Substitutions in a minibinder against a Streptomyces NYN domain

The target is an NYN domain-containing protein from Streptomyces, possibly just one domain of the full protein.

Target sequence: MISPPRDEPPALEAHEEEEAENAGPPTLVVDGRGIMTAGRTAASPRAPSMRLLGSALTAIRRKYPDHHVVTVIGTDTVDAVEYDEQHLVDRAIEEGHIVTVPSSSPQAALNVAQQLDATVVSMDNMLRFRAPHPWVGEQGRFIKLARVERDWVFV

Its site combines strand residues, including Val70 and Val99 through Val101, with neighboring loops and the helices carrying Ile93 and Leu116. The 63-residue binder meets it with helix 1, helix 3 and the loop preceding helix 3.

Starting binder: SEEEEFEELLRLLREFIRAIDAGDRERAEALYRRLRRLIESMRGARALRNVVQFYYRSFLRRQ

All structures and binding effects here are inferred by computation, not observed in experiments. Each variant is compared with its parent, the best design up to that point.

The first variant combines E3F and G44Y. Binder Glu3, in helix 1, rests on target Pro102, while Gly44, in the loop, makes a backbone-to-backbone hydrogen bond with target Thr100. Bearing these substitutions, the binder is predicted to bind much less strongly. Phe3 still meets Pro102, and Tyr44 keeps the hydrogen bond while packing on target Ile93 and Thr100. Binder Arg43 leaves Ile93, but the contacts do not explain so large a loss.

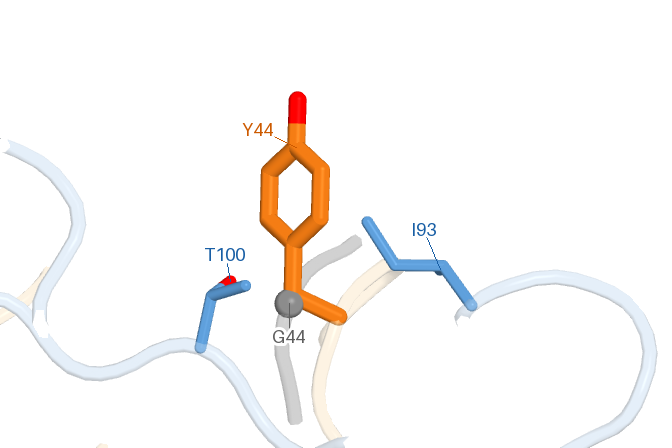
G44Y near target Ile93 and Thr100, with the old residue in gray, the new one in orange and target residues in blue. Only one of the repeated predictions is pictured each time, with dashes for its possible hydrogen bonds; the description keeps to bonds found in a majority of the models.

F6K and G44F replace binder Phe6, which packs against target Val101, Pro102, Ala108 and Val112, and the same loop glycine. In simulations, this variant binds far less favorably than the parent. No reliable pose emerges. A charged lysine plausibly suits that nonpolar patch poorly, and a ring may crowd the loop.

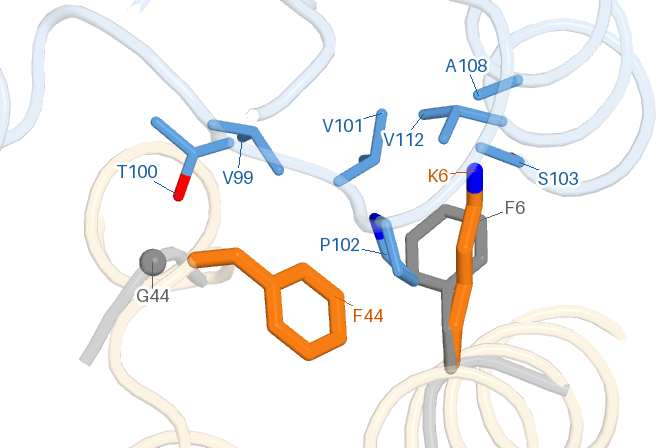
F6K and G44F overlaid on the parent's pose, near target Thr100, Val101, Pro102 and Val112.

R43Q, R46E and R62Y exchange three binder arginines. Arg43 forms a salt bridge with target Asp90 and packs on Ile93; in helix 3, Arg46 grazes target Ile93 and Gly96, and Arg62 grazes Asn22. Relative to the parent, the set seems to strongly disfavor complex formation. Tyr62 packs on Asn22, but Gln43 loses the bridge and Glu46 sits near target Glu94. Removing positive charge beside these acidic residues may contribute.

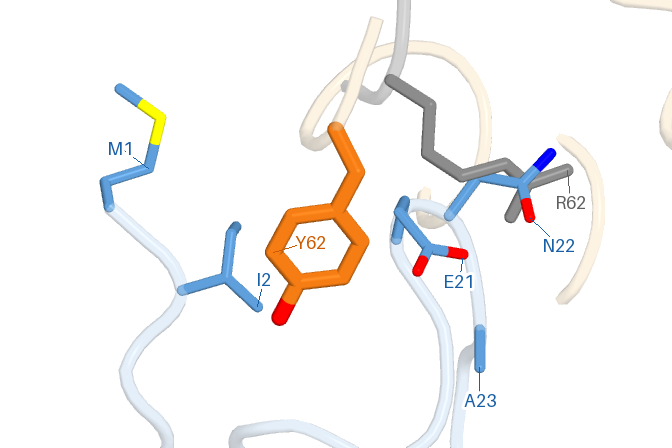
R62Y beside target Glu21, Asn22 and Ala23.

E2L and F6Y alter binder Glu2, which lies on target Pro102, and the Phe6 ring beside it. Predicted binding is about the same, and the parent stays. Leu2 keeps the proline contact, while Tyr6 holds target Val101, Pro102 and Val112 but not Ala108. Retaining a similar ring probably preserves enough packing.

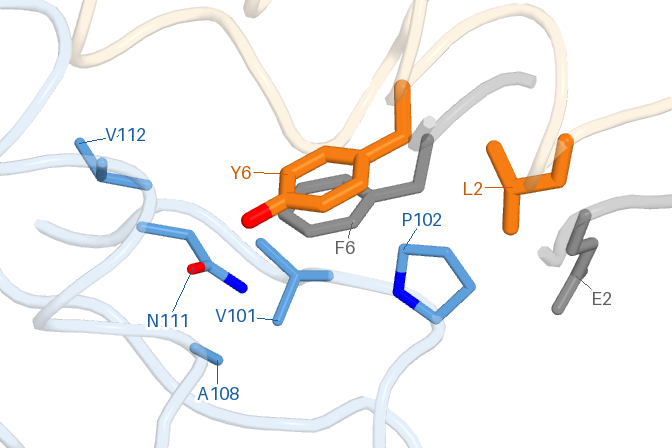
F6Y and E2L near target Val101, Pro102, Ala108 and Val112.

L13H and L48W change binder Leu13, on target Gln115, and Leu48, which packs from helix 3 onto target Val99. With these substitutions, the binder is expected to bind much more weakly. Its placement becomes uncertain. Tryptophan may be too bulky for the space, or histidine too polar to replace leucine.

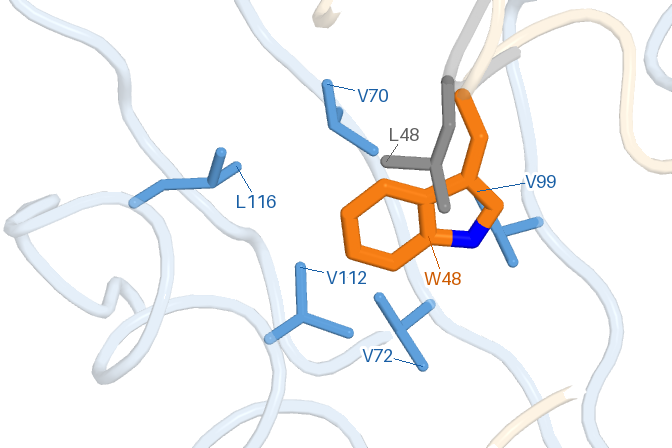
L48W overlaid on the parent's pose, near target Val70, Val99, Val112 and Leu116.

G44I and V51G add a branched side chain at the binder glycine facing target Thr100 and remove one that packs from helix 3 on target Leu116. The simulated variant binds far less favorably than the parent, without a dependable pose. Isoleucine restricts the loop's backbone, while glycine gives up packing and tends to destabilize helices; either could be responsible.

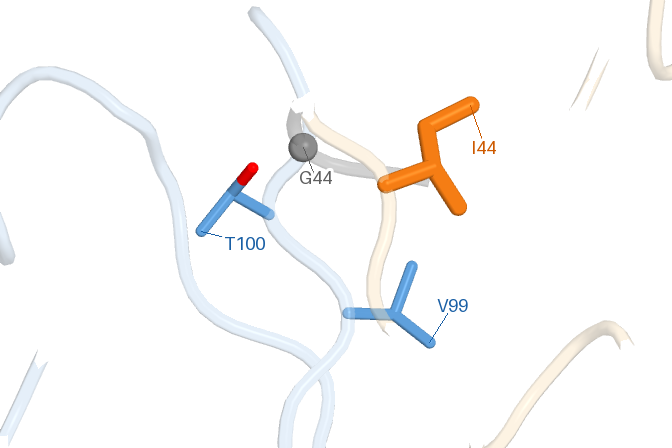
G44I beside target Val99 and Thr100.

I17V, A45M and R46K involve three lightly engaged binder residues: Ile17 in helix 1 near target Gln115 and Leu116, loop residue Ala45 near Val99, and Arg46 near Ile93 and Gly96. Together they seem to favor complex formation in the model, and this variant becomes the parent. Val17 packs on Leu116, Met45 reaches Val99, and Lys46 lies on Gly96 and hydrogen bonds to the target's Glu94 backbone. Closer packing and the new bond plausibly help, though credit cannot be divided. Binder Arg43 loses its salt bridge, so that pairing appears dispensable.

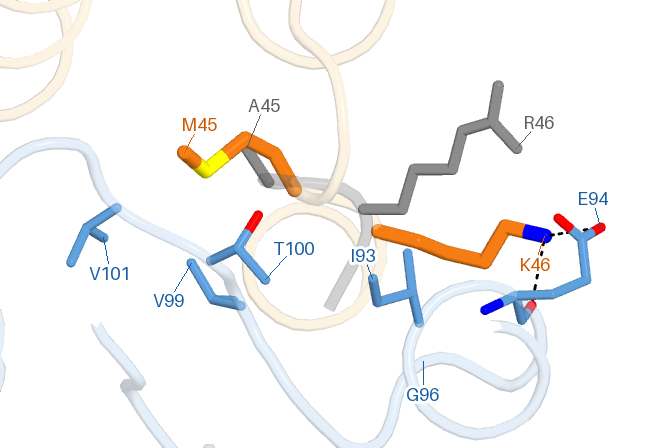
R46K and A45M near target Glu94, Gly96 and Val99.

L10I and G44W act on binder Leu10, packed from helix 1 against target Asn111, Val112 and Gln115, and Gly44, now only brushing target Ile93 and Ile98 through Thr100. Computed binding is much weaker, with no trustworthy pose. Isoleucine's branching may fit the helix poorly, but this is also another large side chain at 44, suggesting that the loop needs glycine's size or flexibility.

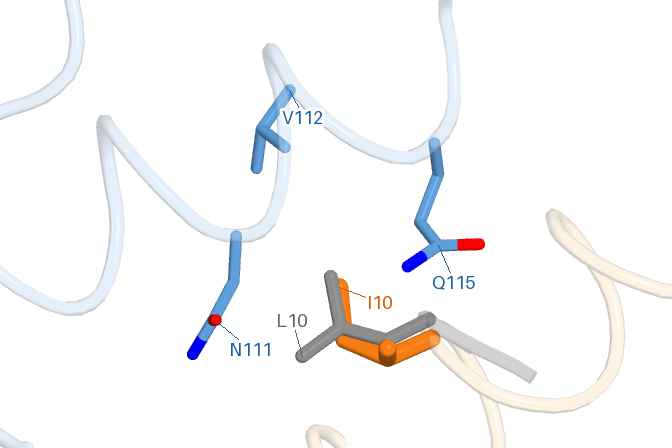
L10I beside target Asn111, Val112 and Gln115.

R14M, M45L and A47E replace binder Arg14, hydrogen bonded from helix 1 to target Gln115; Met45, on target Val99; and Ala47, packed from helix 3 on target Val70, Gly96 and Ile98. Carrying all three, the binder is predicted to bind far less strongly. The complex has no well-defined arrangement. Methionine cannot reproduce arginine's hydrogen bond, and Glu47 might bury an unpaired charge.

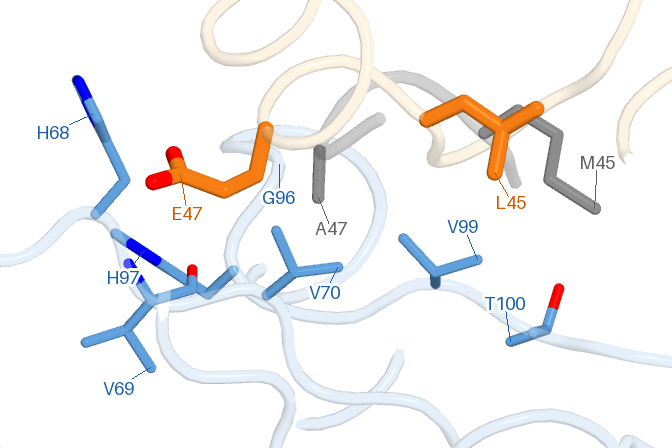
A47E and M45L near target Val70, Gly96, His97 and Val99.

E3Q, R14I and L48F change binder Glu3, now just grazing target Pro102; Arg14, bonded to target Gln115; and Leu48, loosely touching target Val70, Val99, Val112 and Leu116. In simulations, the variant binds much less favorably and has no reliable pose. Light contact at 48 need not mean room for a rigid ring, although losing Arg14 could also matter.

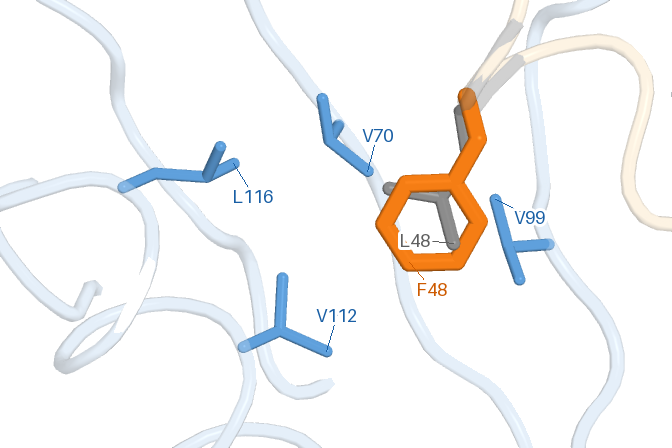
L48F among target Val70, Val99, Val112 and Leu116.

E2I, L48Y and R62M substitute binder Glu2, at the edge of target Pro102; the same Leu48; and Arg62, now hydrogen bonded to the target's Asn22 backbone. The combination seems to strongly disfavor the modelled complex, leaving its geometry uncertain. Met62 cannot donate that side-chain bond, and every aromatic at 48 has accompanied a large loss, consistent with crowding.

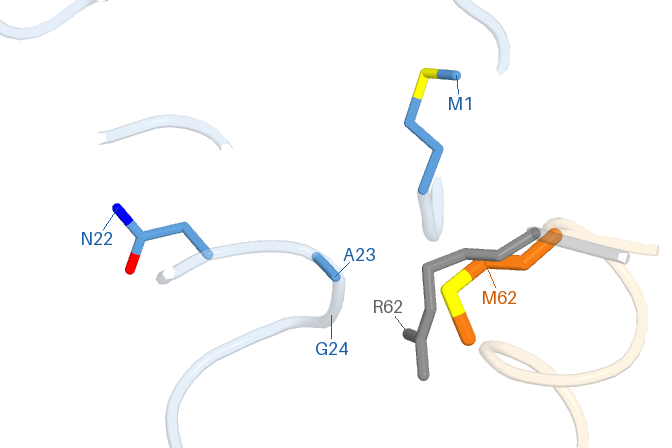
R62M beside target Asn22, Ala23 and Gly24.

F6W, L10Q and M45F alter binder Phe6 on the target's Pro102 patch, Leu10 on target Asn111, Val112 and Gln115, and Met45 on target Val99. Predicted binding is far weaker. Trp6 keeps the same partners and Phe45 adds target Val101, but Gln10 trades leucine's packing for a hydrogen bond to Asn111. That trade may be costly, though the larger rings could also fit poorly.

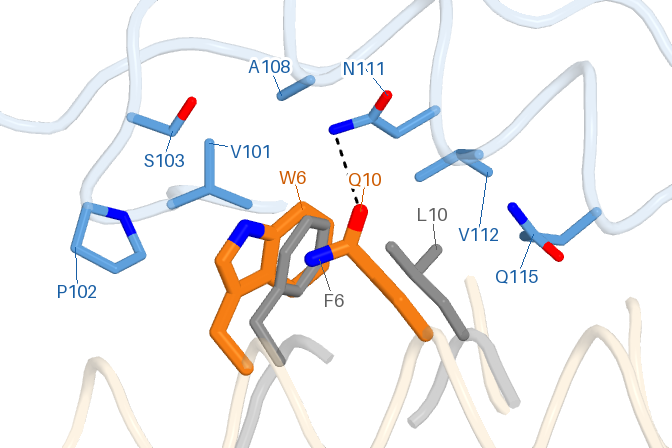
F6W and L10Q near target Pro102, Asn111, Val112 and Gln115.

D21K and A47Q replace binder Asp21, in helix 1 near the like-charged target Asp117, and Ala47, on target Val70, Gly96 and Ile98. With this pair, the binder is predicted to bind more strongly, and the variant becomes the parent. Lys21 forms a salt bridge with Asp117. Gln47 extends alanine's packing and hydrogen bonds to the target backbone at Val69, Thr71 and His97. Both plausibly help: one turns repulsion into attraction, and the other supplies a neutral amide that, unlike charged glutamate, can both donate and accept hydrogen bonds.

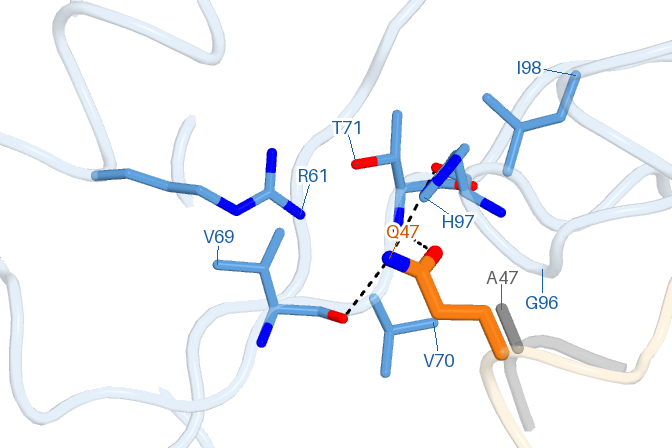
A47Q among target Val69, Val70, Thr71 and His97.

L13M, V51I and F54S change binder Leu13 on target Gln115 and two helix 3 residues, Val51, now on target Val70, and Phe54, on target His68. The simulated variant binds about as favorably as the parent, which is retained. Met13 adds target Leu116 and Ile51 adds Thr27 and His68, while Ser54 makes only slight contact. Gains may offset the missing ring, or that ring may contribute little.

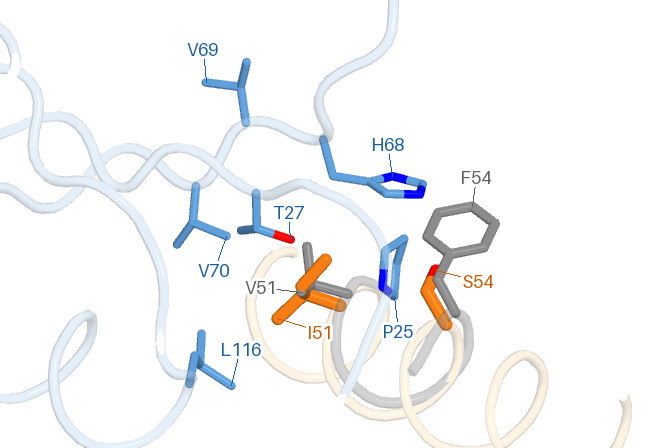
V51I and F54S near target Thr27, His68 and Val70.

L10A, R14M and Y55R replace binder Leu10, on target Asn111, Val112 and Gln115; Arg14, now only skimming Gln115; and Tyr55 in helix 3. The tyrosine packs on target Gly24, Pro25 and Leu116 and hydrogen bonds to Thr27 and the Leu116 backbone. The set seems to strongly disfavor complex formation in the model. Arg55 keeps both bonds but loses the packing, Ala10 retains only Gln115, and Met14 remains peripheral. Binder Phe6 also loses some packing, and Gly44 its backbone bond. Hydrogen bonds alone apparently cannot make up for the lost nonpolar contact.

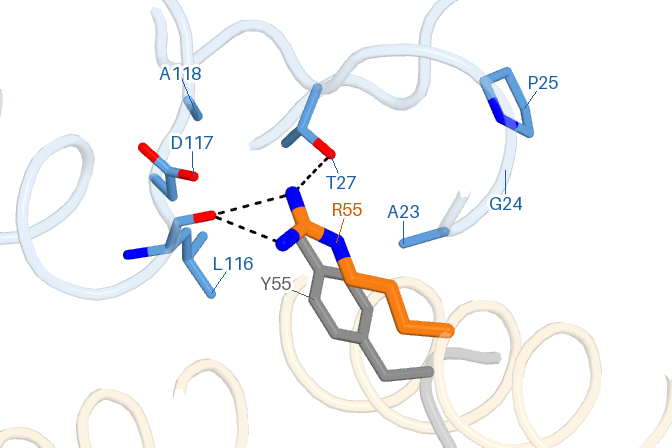
Y55R near target Gly24, Pro25, Thr27 and Leu116.

K46E, V51L and F54Y alter binder Lys46, bonded to the target's Glu94 backbone, along with Val51 on target Val70 and Phe54 on His68. Computed binding is weaker. Leu51 and Tyr54 gain packing partners, but Glu46 loses the hydrogen bond, and binder Tyr55 loses its bond to target Leu116. Glutamate cannot donate to a backbone carbonyl, which may explain part of the decline.

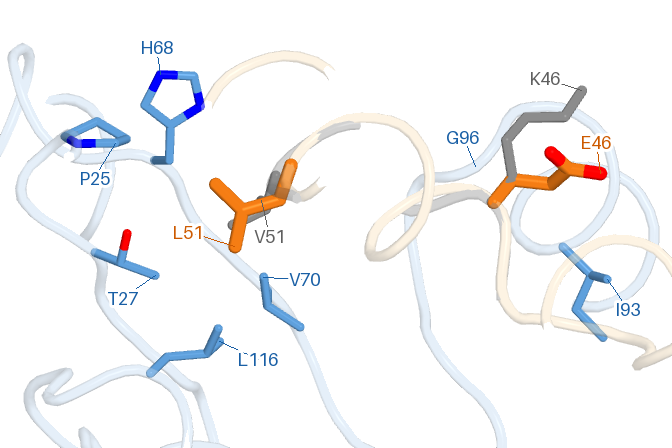
V51L and K46E near target His68, Val70, Gly96 and Leu116.

The best design overall carries I17V, D21K, A45M, R46K and A47Q. It is predicted to bind far better than the starting binder, with a confidently modelled interface.

Final binder: SEEEEFEELLRLLREFVRAIKAGDRERAEALYRRLRRLIESMRGMKQLRNVVQFYYRSFLRRQ

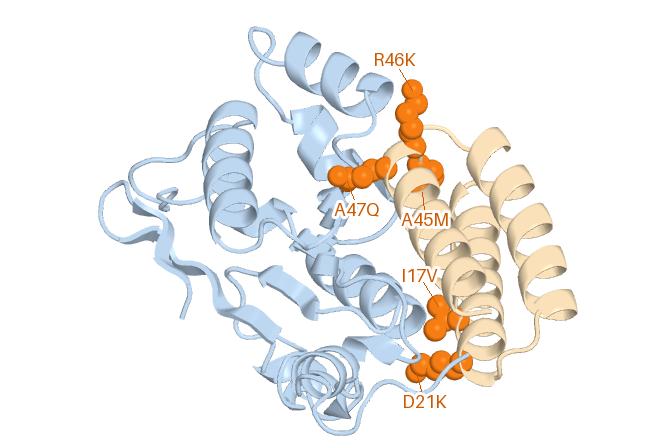
The whole final complex, with the target pale blue, the binder pale orange and side chains that differ from the start as orange spheres.

Because substitutions came in groups, each positional preference is an inference. The predictions favor a nonpolar base: phenylalanine or tyrosine at binder position 6 on target Val101, Pro102 and Val112, leucine at 10 against the target's Val112 helix, and methionine at 45 on target Val99. Valine at 17 accompanies these, and tyrosine at 55 supplies both packing and hydrogen bonds around target Thr27 and Leu116.

They also favor well-matched polar groups: lysine at 21 opposite target Asp117, lysine at 46 by the target's Glu94 backbone, and glutamine at 47 reaching the backbone of target Val69, Thr71 and His97. Glycine at 44, backbone-bonded to target Thr100, is best kept, while positions 2, 13, 51 and 54 appear to allow some variation. The predictions argue against bulky residues at 44, aromatics at 48, glutamate at 46 or 47, glycine at 51, and giving up nonpolar packing at 6, 10 or 55.